# Reading a Designed Interface: A Minibinder Against an AMP-Binding Enzyme

The target is an AMP-binding enzyme from *Campylobacter upsaliensis*; the sequence used here may be only one domain of it. Enzymes of this family typically use ATP to activate carboxylic acids.

Target sequence: ELGEIEAVLNSHEKIKNSACIFKDDKLIAFYESEEELDLKGFCKQKLPPYMIASSFVRVEKFTLNANGKIDRKILSERA

The binder is a 74-residue minibinder, a helix followed by four strands.

Starting binder sequence: NEDRKRIEEAAKEMLKVLEKMDPGDVANKVLKIDNGKIYVVVSVAVDEDGRKYLYLAFWSEDGRLLKVFVKRLN

Here is the predicted structure of the unmutated complex.
């Protein structure tokens, strides 16, 4: 599940939140952090090969939908 | 049911083609099947002993992992 990837990312002490999507023939991981991070190796140590995102995109703050959840539609547009 | 059968048949054909290709050319690809309702993540991994594995992971568009197929290349 994509939530499995997000849980691993969220375990990183510098990541506040994360969301993964499929777009443009890629698995893209967005992460909310105060700094750019090099996450591919971190994820490779904790996840199987088919759960390793091909792109990691930092956001300062996720936009939330009316339910208080990360608005994934907006992420698809930003990628 | 038909979706599982479709996935299994697609996986068999994809494995035949991909195992003959250079792993670097196919790794980290995401393909769409079933009119964009299913994503196939293609990856290659090497274990400590140098064994190479080709993975086909079928994901639903809502992010559920449906099935994983593995083929050793060497």
């Amino acid at each position: 599940e994509l939530g499995e990837i997000e849980a691993v990312l969220n375990s990183h002490e510098k990541i506040k939140n994360s969301a993964c999507i499929f777009k443009d023939d890629k698995l893209i991981a967005f992460y909310e952090s105060e700094e750019e991070l090099d996450l591919k190796g971190f994820c490779k140590q904790k996840l199987p090969p088919y759960m390793i995102a091909s792109s990691f995109v930092r956001v300062e703050k996720f936009t939330l939908n009316a339910n208080g959840k990360i608005d994934r539609k907006i992420l698809s547009e930003r990628a | 049911n038909e979706d599982r059968k479709r996935i299994e048949e697609a996986a068999k054909e994809m494995l035949k083609v991909l195992e003959k290709m250079d792993p670097g050319d196919v790794a980290n690809k995401v393909l769409k099947i079933d009119n964009g309702k299913i994503y196939v993540v293609v990856s290659v991994a090497v274990d400590e002993d140098g064994r190479k594995y080709l993975y086909l992971a079928f994901w639903s568009e809502d992010g559920r992992l449906l099935k994983v197929f593995v083929k050793r290349l060497n």

The starting design met a mostly greasy patch on the target. Binder V30, Y39, V41 and W59 packed on target F22, and V30 also touched target D25 and K26. Binder V41, Y55, A57 and V68 packed on target Y50, while S43, A45 and Y55 lay against target P49. W59 also reached target E1, L2 and M51, and the backbone of G63 hydrogen-bonded with that of target L2.

Every structure here is computed, and every effect reported rests on how a structure prediction model scored the interface, not on a measurement. Each round edited the best design so far, the incumbent.

## Round 1: V30L, A57F, W59M

The first round edited three contact residues. V30, on strand 1, packed on target F22, D25 and K26. On strand 3, A57 packed on target Y50, and W59 covered target E1, L2, F22 and M51. Once V30L, A57F and W59M were made, the predicted interaction with the target was severely undermined, and the starting design remained the incumbent. The model could not place the variant with confidence, so no new contacts can be read. All three replacements were nonpolar, so greasiness alone was probably not enough; size and shape may have mattered too, though the edits cannot be separated.

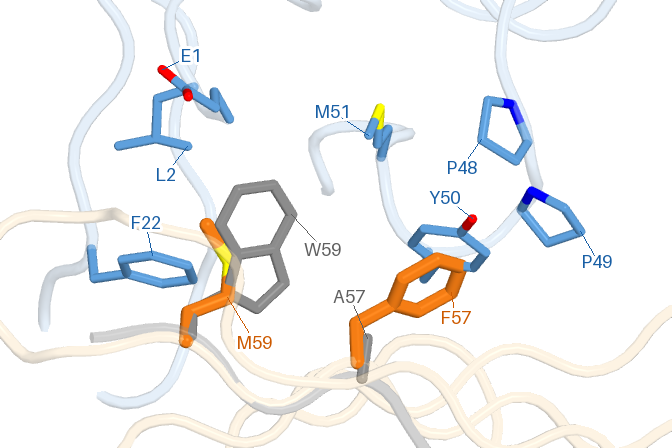
Close-up of W59M and A57F, with the variant laid onto the earlier design's pose: old side chains in gray, new ones in orange, and target residues, including F22, Y50 and M51, in blue. Each close-up shows one of several predicted models, with close polar atoms joined by dashes; the discussion ignores those that don't recur across predictions.

## Round 2: D34L

D34 sat in a loop and had no steady contact with the target. The edit exchanged its acid for a greasy leucine. Computationally, the binder carrying D34L bound far less favorably than the incumbent, which stayed in place. The variant's pose was again uncertain. The contacts do not explain the loss; an effect on the binder's own loop is possible, but unproven.

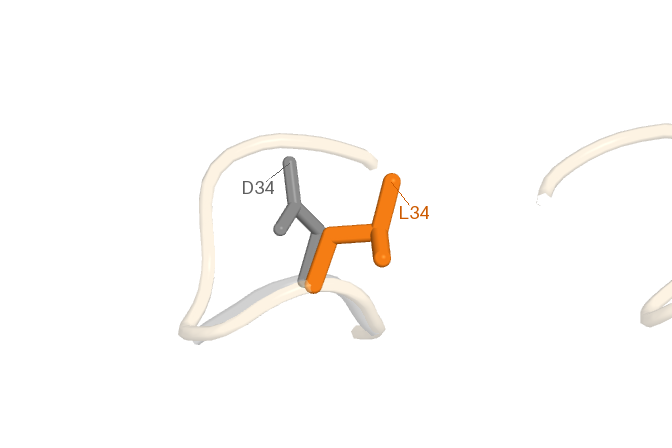
Close-up of D34L, with the variant laid onto the earlier design's pose; no target residue is close enough to be drawn.

## Round 3: E8K, M21L, L66K

None of these three positions steadily touched the target: E8 was on the helix, M21 in a loop and L66 on strand 4. E8K reversed a charge, M21L kept a nonpolar side chain, and L66K put a charge in place of a greasy one. Regarding the target, the triple variant was predicted to be a much worse binder than the incumbent, so it was dropped. No reliable pose emerged, and nothing in the contacts singles out one of the edits.

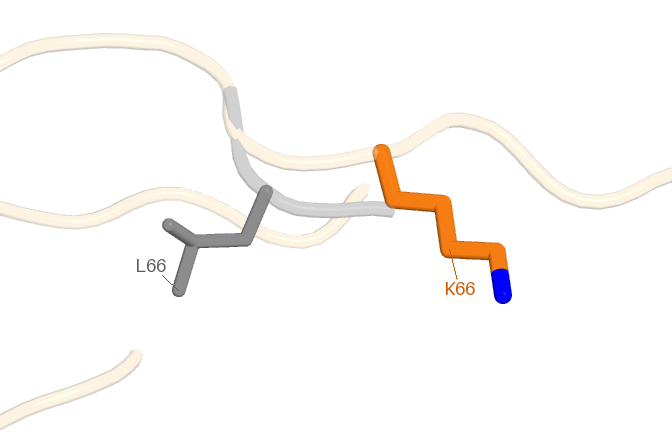
Close-up of L66K, with the variant laid onto the earlier design's pose; no target residue is close enough to be drawn.

## Round 4: P23A

P23 lay in the loop before strand 1, clear of the target. The edit replaced its ring with alanine's small methyl group. With P23A in place, the binder appeared, by prediction, to match the incumbent, which was kept. A23 made no steady target contact either, in keeping with a position that has little direct part in binding.

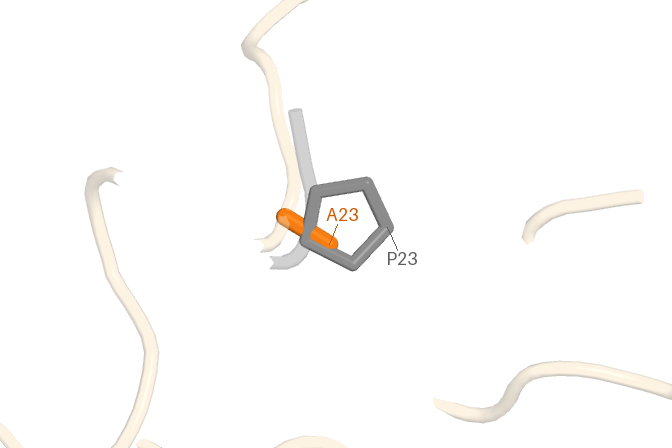
Close-up of P23A; no target residue is close enough to be drawn.

## Round 5: V68E

V68, on strand 4, packed its small greasy side chain on target Y50. The edit put a negatively charged glutamate there. Set against the incumbent, V68E was predicted to be far worse, and it was not carried forward. The model gave no trustworthy placement for E68. Since this was a single edit, the loss belongs to it; a likely reason is that a charge is a poor substitute for a nonpolar contact with an aromatic ring.

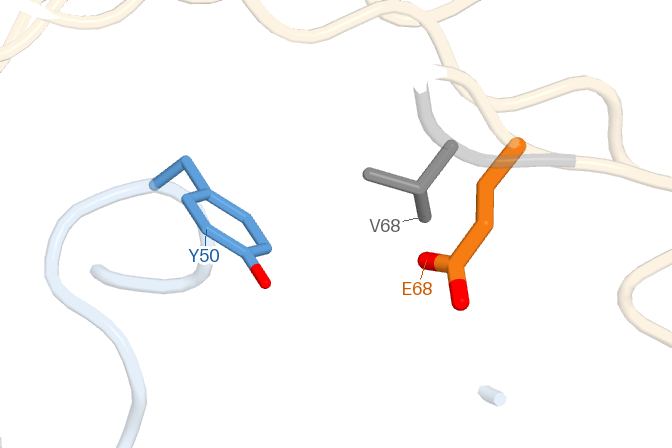
Close-up of V68E beside target Y50.

## Round 6: V30R, Y55H, L65M

V30 packed on target F22, D25 and K26, and Y55, on strand 3, on target P49 and Y50. L65, in the loop before strand 4, only grazed target E1, Y50 and M51. The edits brought in a positive charge, a smaller polar ring and a flexible nonpolar chain. The predicted affinity of the V30R, Y55H, L65M variant was sharply down, and the incumbent stood. The pose was too uncertain to show what replaced the old contacts. Arginine may have sat badly near target K26, but the other two edits could equally have contributed.

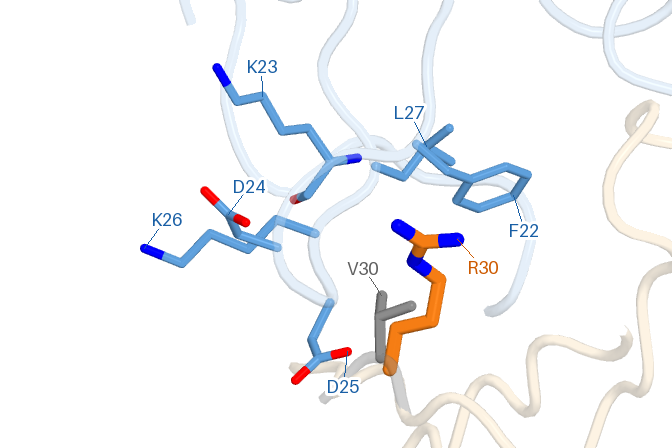
Close-up of V30R, with target residues including F22, D25 and K26.

## Round 7: K12E, D49K, K71E

This round reversed three charges away from the interface: K12 on the helix, D49 in a loop and K71 on strand 4. None had a steady target contact. Once K12E, D49K and K71E were made, the predicted interaction with the target was greatly strengthened, and the triple variant became the new incumbent. The new side chains still did not touch the target. Instead, the backbone of G24 gained a hydrogen bond to target K44, and V26 now packed on target K44 and P49. The effect was therefore probably indirect, and the three edits cannot be ranked.

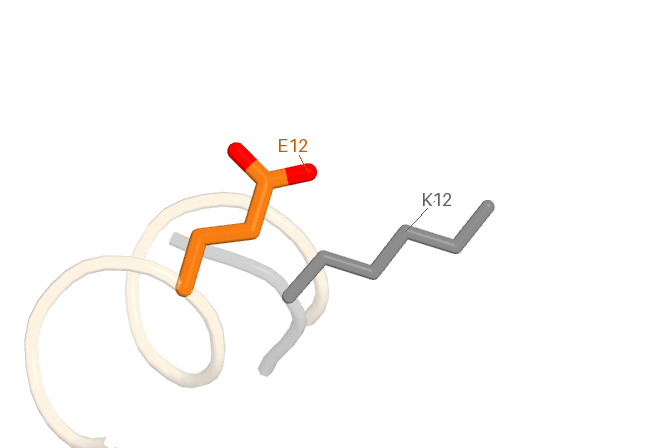
Close-up of K12E, with the old binder laid onto the new pose; no target residue is close enough to be drawn.

## Round 8: L65H

In the new incumbent, L65 packed on target Y50. The edit replaced leucine with histidine, a polar ring. Computationally, the binder carrying L65H bound less favorably than the incumbent, which was retained. H65 had no steady contact with the target. The lost nonpolar packing on Y50 is the likely reason.

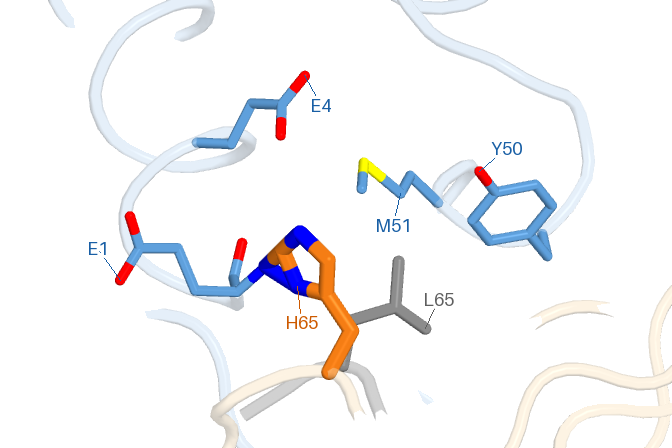
Close-up of L65H, with target residues including E1, Y50 and M51.

## Round 9: V26F, N28Q, Y55K

V26 packed on target K44, P49 and I52. N28, also on strand 1, used its side chain to hydrogen-bond to the backbone of target I52, and Y55 packed on target P49 and Y50. The edits enlarged the first, lengthened the second and turned the third into a charged chain. Regarding the target, the V26F, N28Q, Y55K variant was predicted to be a much worse binder than the incumbent, and it was set aside. With no dependable pose, the new contacts are unknown. Three working contacts were disturbed at once, so the blame cannot be divided.

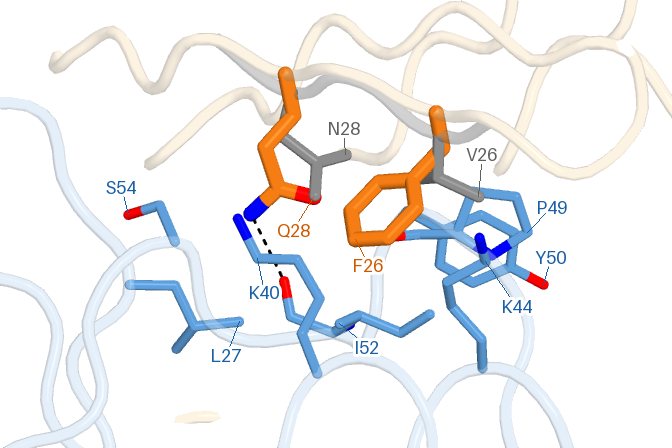
Close-up of V26F and N28Q, with target residues including K44, P49 and I52.

## Round 10: D25P, V26N, Y39R

D25, on strand 1, only brushed target K44. Its neighbor V26 packed on target K44, P49 and I52, and Y39, on strand 2, packed on target F22. With D25P, V26N and Y39R in place, the binder appeared, by prediction, to underperform the incumbent badly, and the incumbent stayed. R39 still packed on F22, but N26 kept only a glancing touch on K44 and P25 had no steady contact. The G24 hydrogen bond to K44 and the packing of S43 on Y50 also disappeared. Swapping nonpolar V26 for a polar residue may have contributed, but the round does not isolate it.

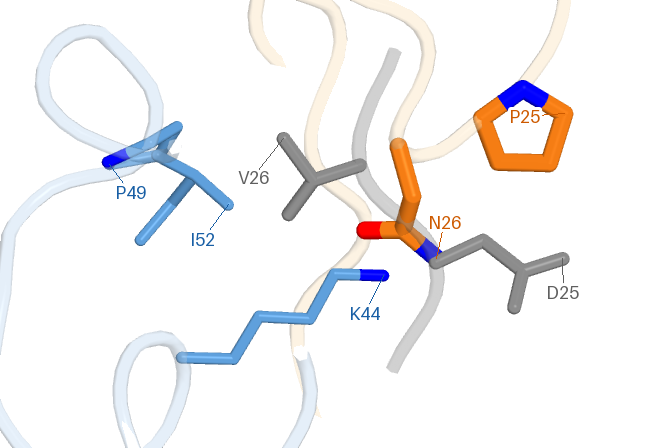
Close-up of V26N and D25P, with target K44, P49 and I52.

## Round 11: D25G

D25 was now edited alone, its acidic side chain removed altogether. It had been brushing target K44. Compared with the incumbent, D25G was predicted to be about equivalent, and the incumbent was kept. G25 still lightly touched K44. The acid's charge apparently added little in this setting.

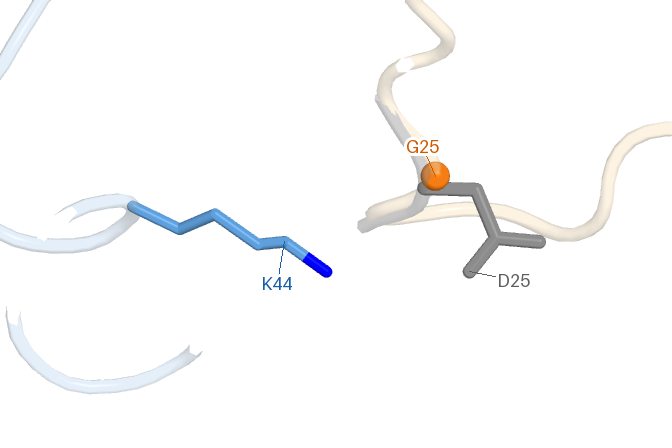
Close-up of D25G beside target K44.

## Round 12: S43D

S43, on strand 2, packed on target P49 and Y50. The edit exchanged this small, uncharged residue for an acid. The predicted affinity of the S43D variant was strongly down, so the incumbent held. D43 merely grazed P49, and the contacts of G24 and V26 with K44, along with that of V26 with P49, were lost. Placing a charge against a proline and an aromatic ring probably cost favorable packing.

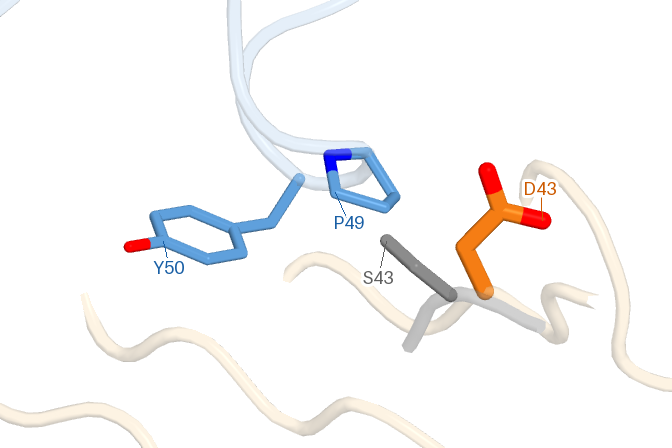
Close-up of S43D, with target P49 and Y50.

## Round 13: N28I, V30T, V41I

N28 held its side-chain hydrogen bond to the backbone of target I52. V30 packed on target F22, D25 and K26, and V41 on target F22 and Y50. Once N28I, V30T and V41I were made, the predicted interaction with the target was severely undermined, and the incumbent remained. I28 packed on D25 and K26, T30 hydrogen-bonded to D25, and I41 kept both of its partners. The strand 1 contacts of G24 and V26 with K44, and of V26 with P49, were gone. Isoleucine cannot make the side-chain hydrogen bond N28 had made, which may be part of the cause.

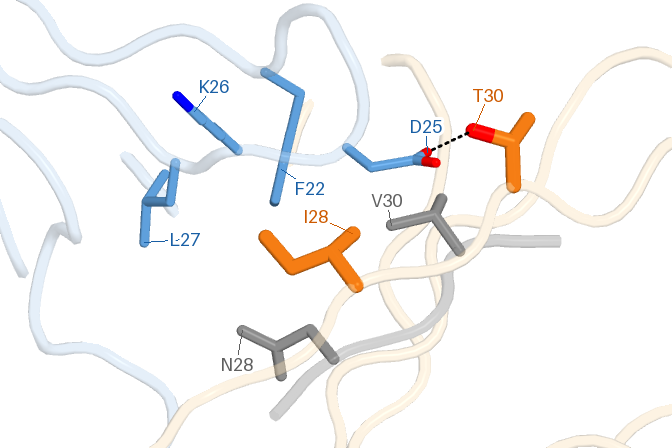
Close-up of N28I and V30T, with the old binder laid onto the new pose and target residues including F22, D25 and K26.

## Round 14: N28W

Here N28 was edited alone, and its hydrogen bond to the backbone of target I52 was again at stake. The replacement was a large aromatic side chain. Computationally, the binder carrying N28W bound far less favorably than the incumbent, which stayed. W28 packed on target I52, A53 and S54, but the hydrogen bond was lost, as was the packing of S43 on Y50. More side-chain contact apparently did not make up for asparagine's polar interaction.

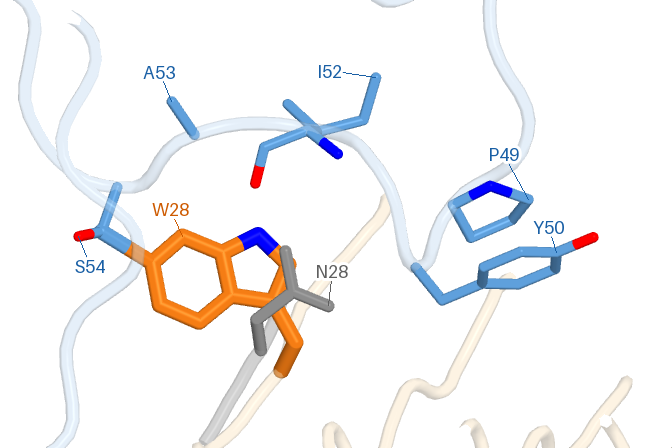
Close-up of N28W, with target residues including I52, A53 and S54.

## Round 15: S43V, A57E, L65A

S43 packed on target P49 and Y50, while A57 and L65 both packed on target Y50. The edits made the first greasier, gave the second a charge and trimmed the third. Regarding the target, the S43V, A57E, L65A variant was predicted to be a much worse binder than the incumbent, and it was discarded. V43 kept both partners and E57 still lay on Y50, but A65 only skimmed target E1. V41 lost Y50, and W59 lost M51. The charge at 57 and the shortened side chain at 65 are both plausible causes, not separable here.

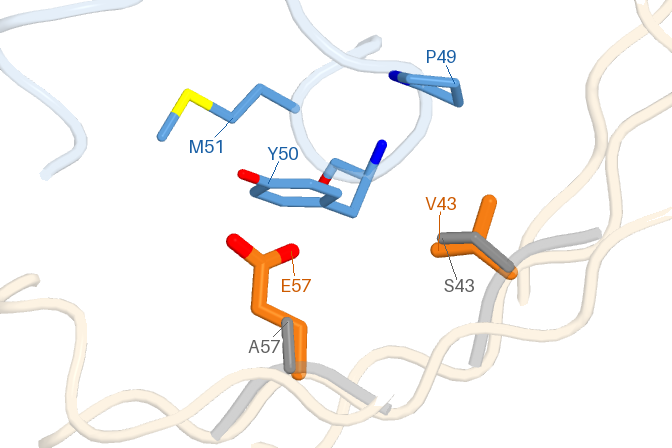
Close-up of S43V and A57E, with target P49, Y50 and M51.

## Round 16: N35G

N35 sat in the loop between strands 1 and 2, without steady target contact. The edit removed its side chain entirely. With N35G in place, the binder appeared, by prediction, to outbind the incumbent, and it became the new one. G35 made no steady target contact either, so the contacts do not explain the gain. Glycine's flexibility may have suited the loop, but that is only a guess.

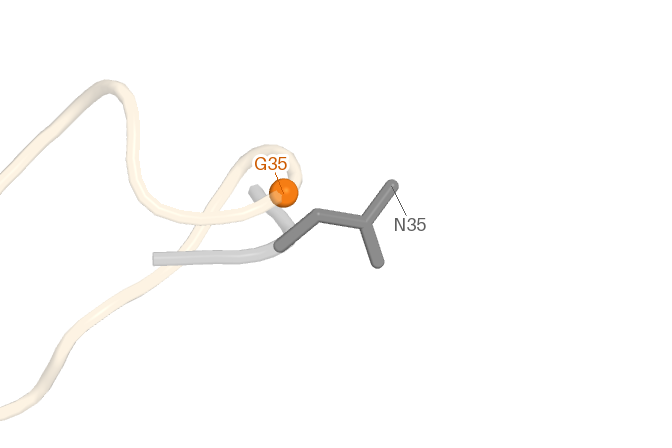
Close-up of N35G; no target residue is close enough to be drawn.

## Round 17: G63V

G63, in the loop after strand 3, shared a backbone-to-backbone hydrogen bond with target L2. The edit gave this bare position a small greasy side chain. Set against the incumbent, G63V was predicted to be better, and it was carried forward as the new incumbent. The hydrogen bond gave way to packing of V63 on target C20, I21 and F22. W59 gained Y50 but left E1 and L2, and V26 lost I52. The new nonpolar packing probably outweighed what was given up.

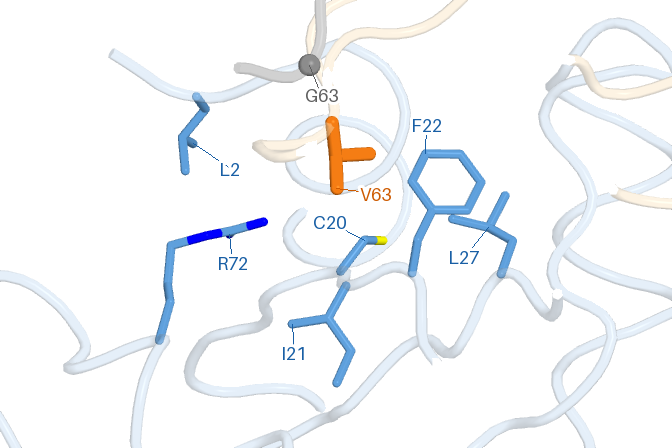
Close-up of G63V, with target residues including C20, I21 and F22.

## Round 18: G24P

G24, at the start of strand 1, made a backbone hydrogen bond to target K44. The edit introduced proline's rigid ring. The predicted affinity of the G24P variant was essentially flat, and the incumbent was kept. P24 had no steady target contact, but neighboring D25 formed a salt bridge with K44. One polar interaction may have compensated for the other.

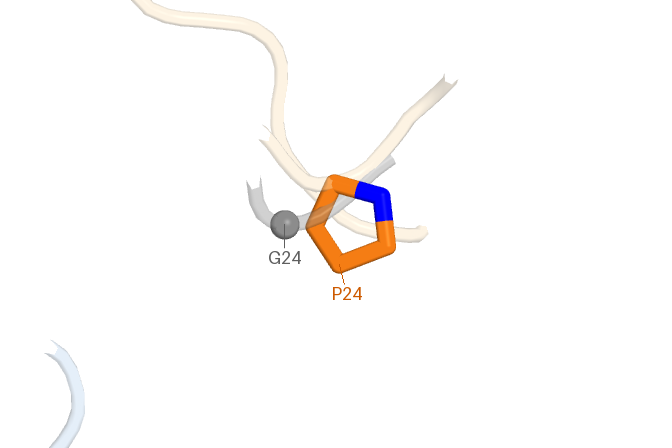
Close-up of G24P; no target residue is close enough to be drawn.

## Round 19: L65F

L65 packed on target Y50. The edit kept the position nonpolar but made it larger and aromatic. Once L65F was made, the predicted interaction with the target was undermined, and the incumbent stayed. F65 packed on both Y50 and M51, yet S43 lost its contact with P49. The bulkier ring may have disturbed packing nearby.

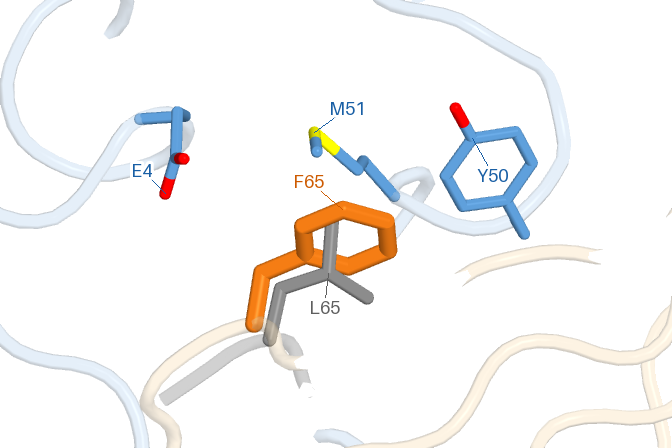
Close-up of L65F, with target E4, Y50 and M51.

## The best design

The best design was therefore the incumbent from round 17, carrying K12E, D49K, K71E, N35G and G63V. It was predicted to be far better than the starting design.

Best binder sequence: NEDRKRIEEAAEEMLKVLEKMDPGDVANKVLKIDGGKIYVVVSVAVDEKGRKYLYLAFWSEDVRLLKVFVERLN

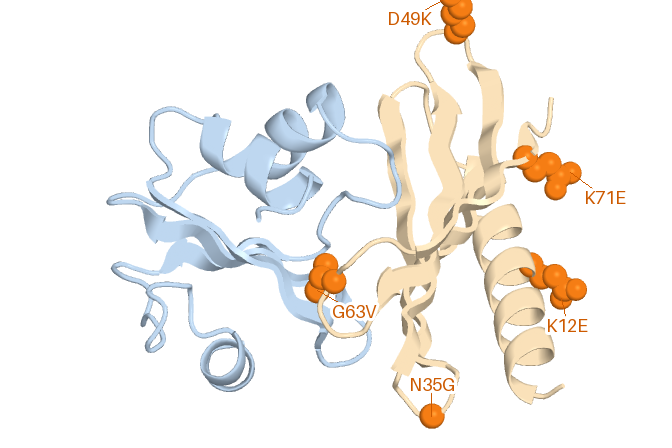
The whole final complex, with the target in pale blue, the binder in pale orange, and the side chains that differ from the start as orange spheres.

## What this target wants from a binder

The predictions favor a nonpolar surface over target F22, P49 and Y50, finished with a few well-placed polar contacts. The clearest evidence comes from single edits. Position 68 favored valine over a charge, and position 65 favored leucine over both polar histidine and larger phenylalanine. Position 43 favored small serine over an acid. Position 28 favored asparagine, whose side chain hydrogen-bonds to the target's backbone, over a bulky tryptophan. Valine at 63 was favored over glycine, adding packing on target C20, I21 and F22.

At V26, V30, Y39, V41, Y55, A57 and W59, the advice is more cautious: keep them as they are. Every edit there came with others and fared far worse, so no single substitution can be blamed. Positions 24 and 25, near target K44, seemed more tolerant, since G24P and D25G each changed little.

Residues beyond the interface deserve attention too. The three charge reversals and N35G were predicted to help without touching the target, whereas D34L was predicted to do serious harm. What the predictions advise against is a charge pressed onto the greasy patch, bulk added merely to gain contact, and the assumption that a residue far from the target is free to change.